# Side-chain changes in a minibinder for an archaeal SCP2 domain

Target, an SCP2 sterol-binding domain-containing protein from a Nitrososphaeria archaeon: MSSPYEALRELVGRISSDQKLLAELTKKERRFQFRPTDGAPFYLHISPGSIAVHEGETNNPTATVIAASSDLIDVFRGQADPFKLFFSGKLRVQGNLLEAQELARILGSARG

Starting binder, 68 residues: MDPLVRALIKFLAYILLLILFNYEVENLRKAAASSGSSSSSAAELIERIKKMFKRLKEEMDRIFDEEN

Structure prediction before any mutation:
Amino acid sequence: MSSPYEALRELVGRISSDQKLLAELTKKERRFQFRPTDGAPFYLHISPGSIAVHEGETNNPTATVIAASSDLIDVFRGQADPFKLFFSGKLRVQGNLLEAQELARILGSARG
Amino acid sequence: MDPLVRALIKFLAYILLLILFNYEVENLRKAAASSGSSSSSAAELIERIKKMFKRLKEEMDRIFDEEN
Repeated sequence: MSSPYEALRELVGRISSDQKLLAELTKKERRFQFRPTDGAPFYLHISPGSIAVHEGETNNPTATVIAASSDLIDVFRGQADPFKLFFSGKLRVQGNLLEAQELARILGSARG
Repeated sequence: MDPLVRALIKFLAYILLLILFNYEVENLRKAAASSGSSSSSAAELIERIKKMFKRLKEEMDRIFDEEN
């Protein structure tokens, strides 16, 4: 049984069983939309004290990722590099520029 | 940390960096169209943007590897 939705649910289950990790990852509400080119959409919802995967689409996601189901599965299983997929045209992203700029700022000041 | 959980977190961070990359490349293309600058100048600037994002990715990888 191989779907990117199920692969992501498995990962979320591992996070949810670790209460310390869950608290660190859920400090800010975020939604990541996934739209397989050959399958049904689903999204990851991170909120205070909770992380879950839902079928369908969400409003105003932090980011939207568009790729084939097999590529998404490979990424979720650590078998594909999203950077390589993006530059080969197999993965597309859209999303909130302010969140992206904040990450770049944090990485640039990682020593501080 | 579970290696797959770490991979998921890195993937989410990669998504954000790629959104920024798209934004910077689009700005470059708009500026080149406005000024009529040569395509070889644009290619050099795109390569510089790629190197900057490679460095950001490597810094992020270092941070996650130091976690565990």

The site was a largely hydrophobic surface formed by the target's helices and strands, with Arg14, Arg77 and Asp81 supplying charge. The binder's first helix made most of the contacts, and its second helix reached target Phe83, Phe87 and Leu107.

All structures and binding outcomes described here were computed, not measured. Each step was compared with the parent, the best design up to that point.

## Phenylalanine in place of Leu8, serine in place of Met60

With phenylalanine at 8 and serine at 60, the design ranked worse. In the parent, first-helix Leu8 lay against target Leu8, Leu11 and Phe76, and second-helix Met60 met target Leu107. The variant could not be placed reliably, and neither change could be singled out.

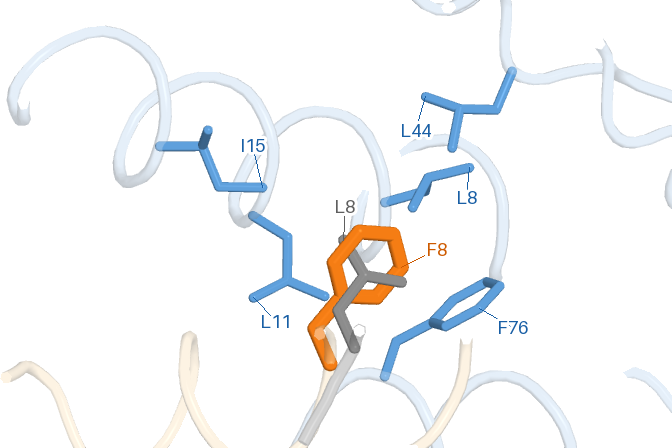
Phenylalanine (orange) in place of binder Leu8 (gray), with target Leu8, Leu11, Ile15, Leu44 and Phe76 (blue). Each close-up shows one of several predicted models, with close polar atoms joined by dashes; only those that persist from model to model count as bonds in the text.

## Arginine in place of Lys57

Arginine at 57, in the second helix, left the ranking about level. It kept the lysine's contact with target Phe83 and added a salt bridge to target Asp81, without evident benefit.

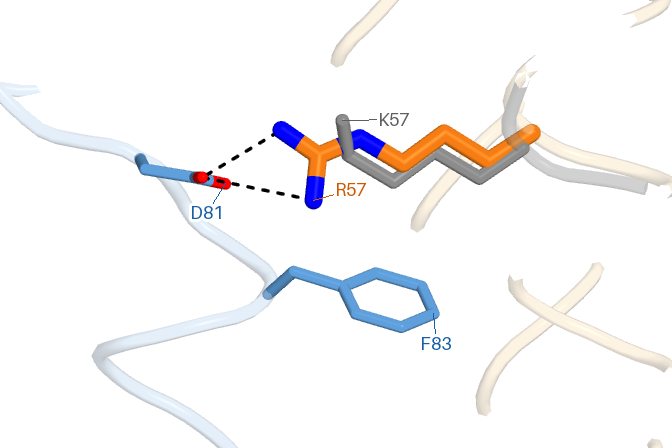
Arginine in place of binder Lys57, with target Asp81 and Phe83.

## Arginine in place of Glu59

Reversing the charge at second-helix position 59 was expected neither to help nor to hurt. Glutamate had grazed target Leu107 and Ala110, while arginine rested against Ala110. The position was probably too peripheral for charge to matter.

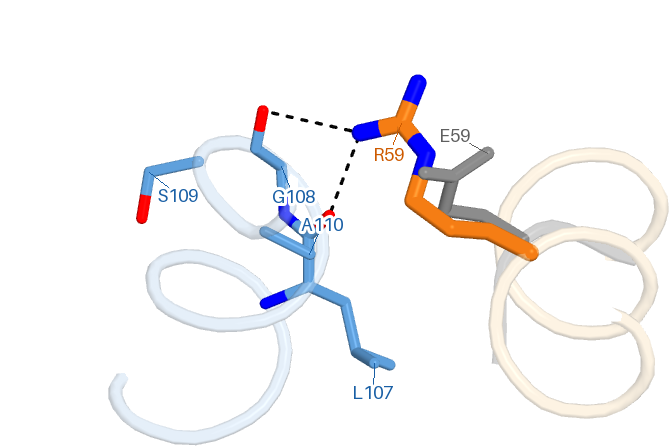
Arginine in place of binder Glu59, with target Leu107 through Ala110.

## Glutamate in place of Leu4, aspartate in place of Tyr14

These two first-helix changes together were predicted to improve binding, and both were carried forward. Leu4 had touched target Leu11 and Arg77. Glutamate kept Arg77 and formed a salt bridge with target Arg14, a plausible gain beside two positive side chains.

Aspartate retained the tyrosine's contact with target Pro82 and added Phe83, although it sat near the like charge of target Asp81. This step did not separate the two contributions.

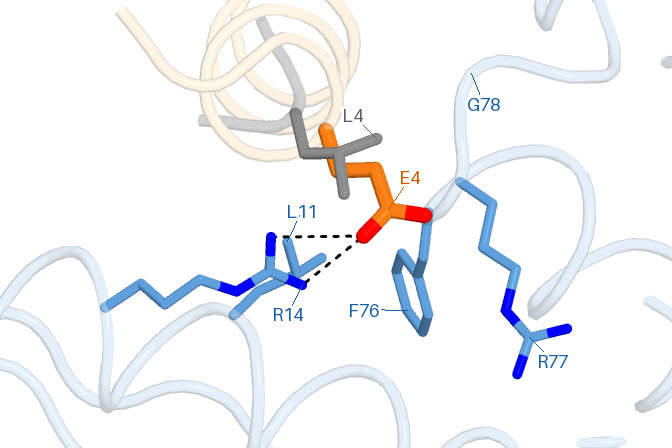
Glutamate in place of binder Leu4, with target Leu11, Arg14, Phe76, Arg77 and Gly78.

## Methionine in place of Phe11

Methionine at 11, in the first helix, ranked far worse. The phenylalanine ring had sat among target Phe34, Val75, Phe76, Pro82 and Leu91, of which methionine kept only Val75 and Phe76. Binder Glu4 and Leu8 also lost contacts. A slender, flexible chain apparently could not fill this pocket as the ring did.

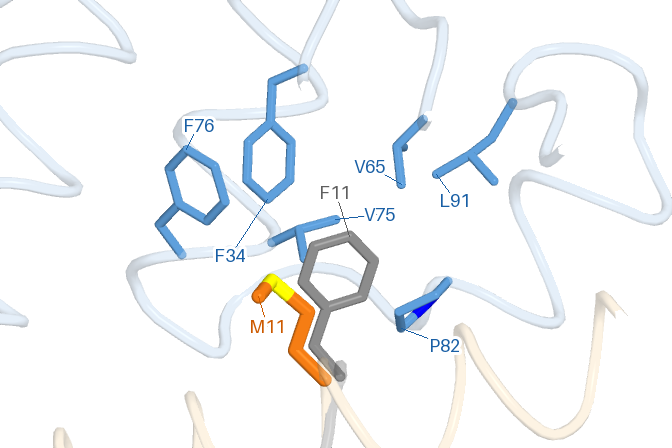
Methionine in place of binder Phe11, with target Phe34, Val65, Val75, Phe76, Pro82 and Leu91.

## Asparagine in place of Asp14

The neutral amide at 14 was expected to hurt binding. It still touched target Pro82 and Phe83 and removed the like-charge pairing with Asp81, so the local contacts did not explain the result. Elsewhere, binder Leu8 lost target Phe76 and binder Phe11 lost target Leu91, suggesting a small shift of the helix.

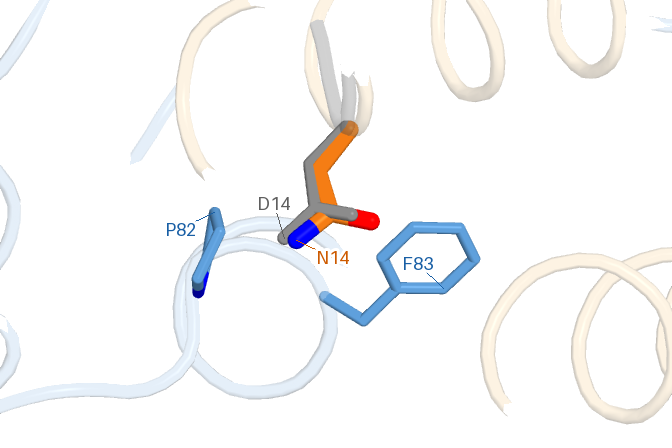
Asparagine in place of binder Asp14, with target Pro82 and Phe83.

## Leucine in place of Ile15

The design ranked worse with leucine at first-helix position 15. Leucine kept the isoleucine's contacts with target Phe32, Val65 and Val93 and added Ala63, but binder Leu8 and Phe11 again lost target Phe76 and Leu91, respectively. Its different branching may have unsettled the neighboring packing.

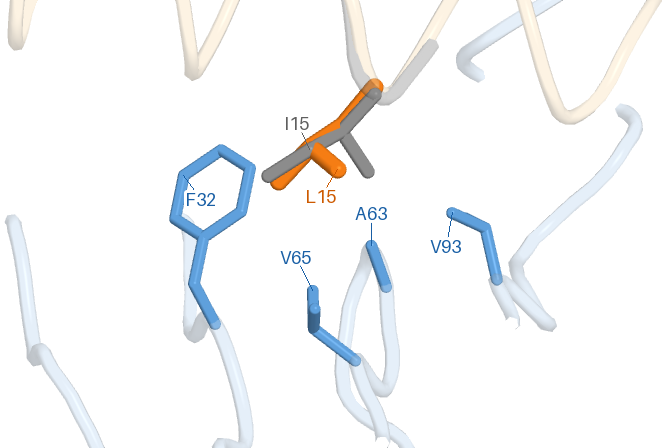
Leucine in place of binder Ile15, with target Phe32, Ala63, Val65 and Val93.

## Tyrosine in place of Phe21

Tyrosine at 21, in the first helix, was predicted to improve binding greatly, and this design became the parent. Both rings lay against target Phe86 and Phe87, and binder Lys54 newly reached target Phe83. The added hydroxyl may have suited a partly exposed position, but the contacts did not account for so large a gain.

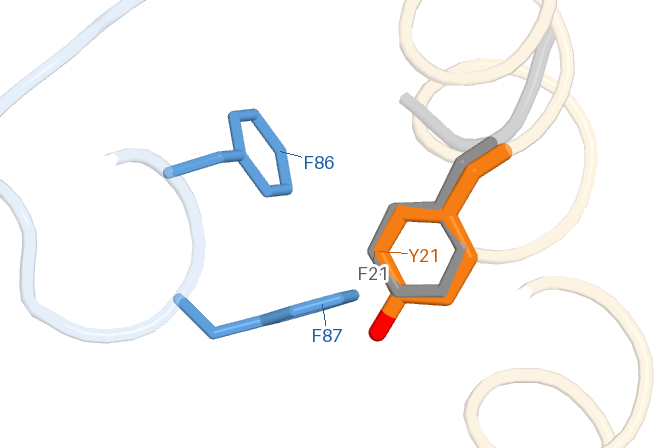
Tyrosine in place of binder Phe21, with target Phe86 and Phe87.

## Isoleucine in place of Val5, arginine in place of Lys57

Isoleucine at 5 with arginine at 57 ranked about the same as the parent. Early in the first helix, valine had touched only target Ile15, whereas the larger isoleucine also reached Leu11, Arg14 and Leu21. Binder Asp2, however, stopped resting against target Arg14. Lys57 by now paired with target Asp81, so arginine merely reproduced its contacts.

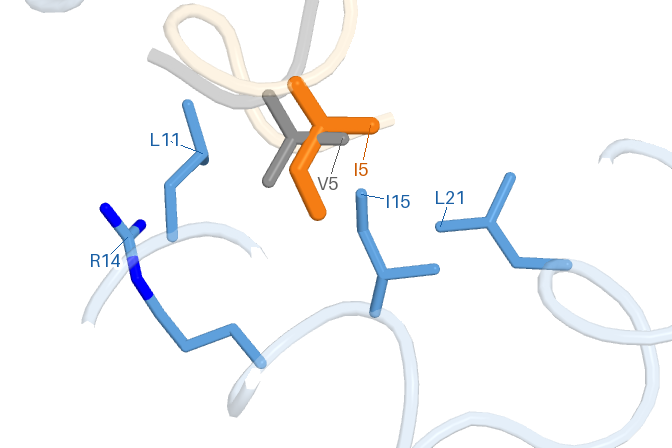
Isoleucine in place of binder Val5, with target Leu11, Arg14, Ile15 and Leu21.

## Phenylalanine in place of Leu8, arginine in place of Glu59

Predicted binding was essentially unchanged with phenylalanine at 8 and arginine at 59. The ring kept the leucine's partners and added target Leu44, while binder Phe11 traded target Leu91 for Val65. Arg59 only brushed target Ala110 and Gly112. A ring could thus fit at 8 in this parent, although that did not establish serine at 60 as the cause of the first step's decline.

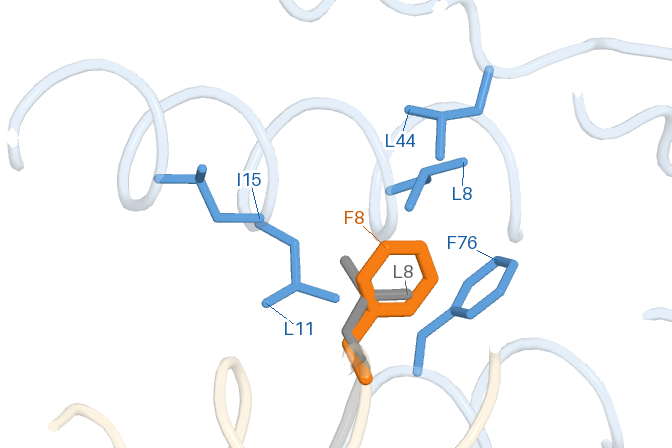
Phenylalanine in place of binder Leu8, with target Leu8, Leu11, Ile15, Leu44 and Phe76.

## Isoleucine in place of Val5, valine in place of Ile15

Exchanging these two first-helix residues made little difference to the ranking. Binder Ile5 added target Leu21 to the valine's contact with target Ile15. Binder Val15 kept target Val65 and reached Val93. Valine, unlike leucine, shares isoleucine's branching next to the backbone, which may explain why it was tolerated in this pair.

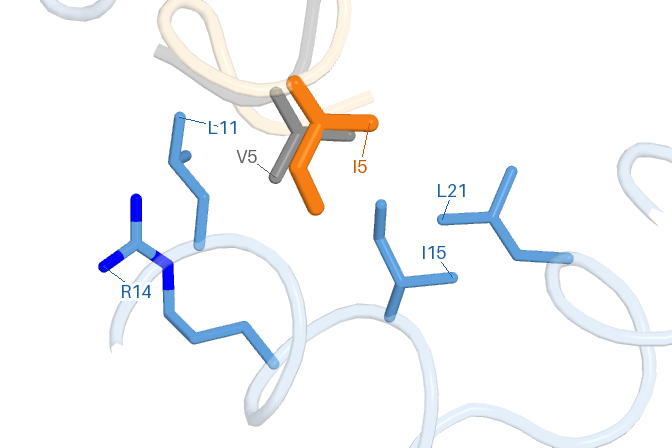
Isoleucine in place of binder Val5, with target Leu11, Arg14, Ile15 and Leu21.

## Histidine in place of Met1, lysine in place of Met60

Together, histidine at 1 and lysine at 60 were predicted to impair binding. Histidine lost the terminal methionine's glancing contact with target Leu21. Met60 had no consistent partner in this parent, while lysine met target Leu107, and binder Phe11 lost target Leu91. A charge beside a hydrophobic residue may have been unfavorable, but the changes were not tested separately.

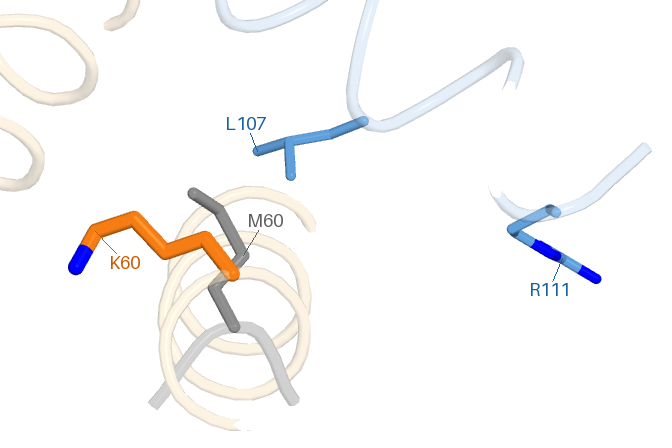
Lysine in place of binder Met60, with target Leu107 and Arg111.

## Alanine in place of Glu4

Alanine at 4 ranked far worse. It touched target Arg14 and Ile15 but lacked the glutamate's salt bridge to Arg14 and its contact with Arg77. Binder Asp2 lost its own bridge to Arg14 and hydrogen-bonded to the backbone of target Ser16, while binder Val5 and Ile9 found new partners. Glu4 therefore appeared to hold this end of the helix in position.

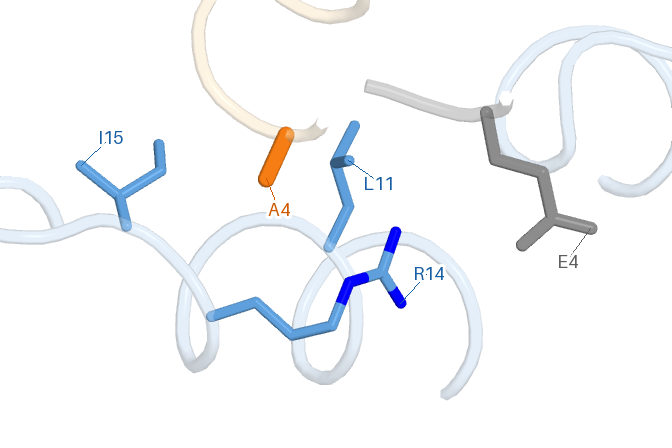
Alanine in place of binder Glu4, with the old binder laid onto the new pose and target Leu11, Arg14 and Ile15 shown.

## Phenylalanine in place of Lys54

An aromatic ring at second-helix position 54 had no clear effect on the ranking. It met target Phe83 and Phe87, as lysine had. The lysine's hydrocarbon stem may already have covered these rings adequately.

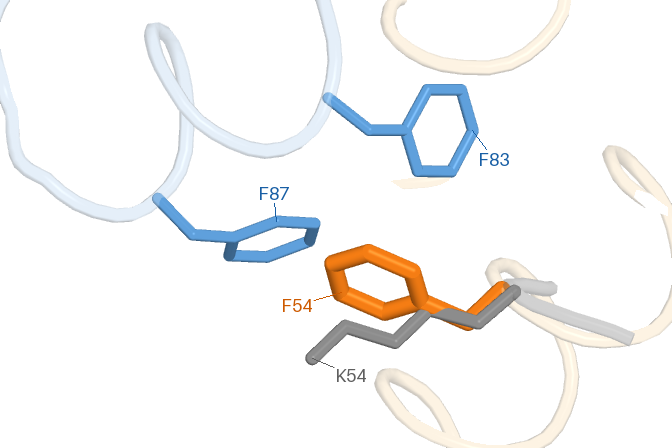
Phenylalanine in place of binder Lys54, with target Phe83 and Phe87.

## Lysine in place of Leu8, asparagine in place of Asp14

Lysine at 8 combined with asparagine at 14 was expected to hurt binding severely. No dependable binding arrangement emerged. Burying a charge among target Leu8, Leu11 and Phe76 would probably be costly, but asparagine alone had already ranked worse, so lysine's share was uncertain.

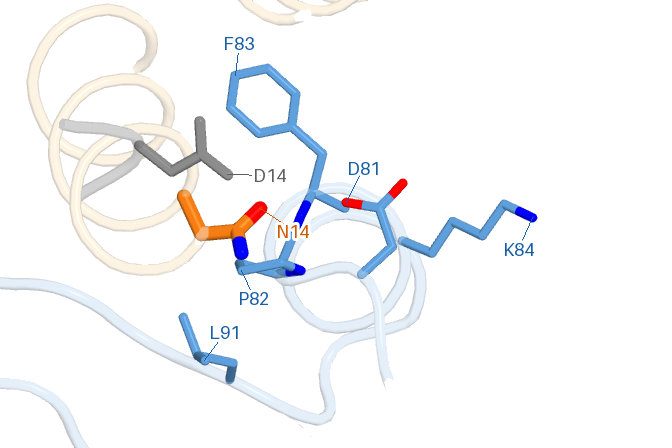
Asparagine in place of binder Asp14, with the variant laid onto the parent's pose and target Asp81, Pro82, Phe83, Lys84 and Leu91 shown.

## Isoleucine in place of Val5, arginine in place of Glu59

The design with isoleucine at 5 and arginine at 59 ranked level with the parent. Isoleucine again extended beyond target Ile15 to Leu11, Arg14 and Leu21, while binder Asp2 lost its packing against that arginine, possibly offsetting any gain. Neither residue at 59 engaged the target consistently.

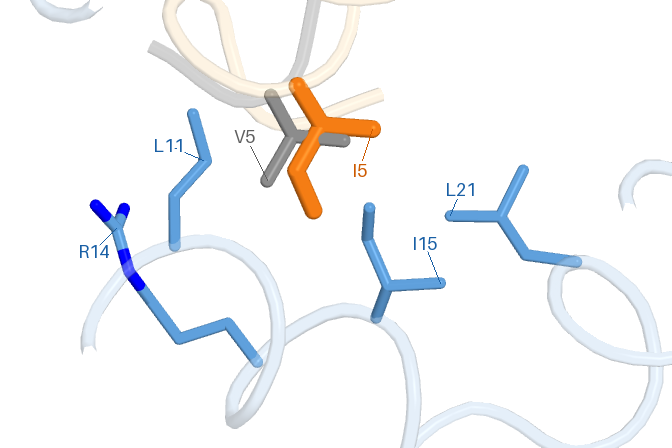
Isoleucine in place of binder Val5, with target Leu11, Arg14, Ile15 and Leu21.

## The resulting design

The best design carried Glu4, Asp14 and Tyr21. It ranked far better than the start, and its interface was predicted with confidence.

Final binder: MDPEVRALIKFLADILLLILYNYEVENLRKAAASSGSSSSSAAELIERIKKMFKRLKEEMDRIFDEEN

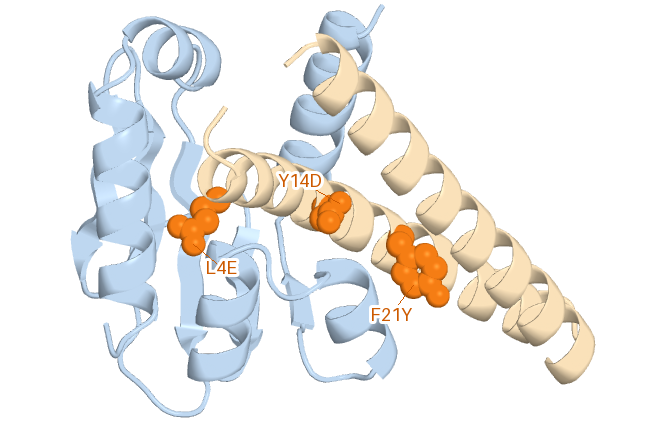
The final complex, with the target in pale blue, the binder in pale orange and the side chains that differ from the start as orange spheres.

## What the predictions favored

The predictions favored a hydrophobic first-helix face with charge at its end. On the binder, that meant glutamate at 4 to pair with target Arg14, phenylalanine at 11 to fill the pocket around target Phe34 and Phe76, and tyrosine at 21 against target Phe86 and Phe87. Position 8 suited a large hydrophobic residue, and 15 suited isoleucine or perhaps valine. Aspartate was preferred to asparagine at 14 despite nearby target Asp81. Binder Leu12, Leu18 and Ile19 added hydrophobic contacts but were never varied.

The changes most clearly disfavored were alanine at 4 and methionine at 11, followed by asparagine at 14 and leucine at 15. Lysine at 8 and replacements of Met60 ranked worse only in combinations, so those cautions were less certain. The changes tried at 5, 54, 57 and 59 brought no predicted advantage, even where they added contacts.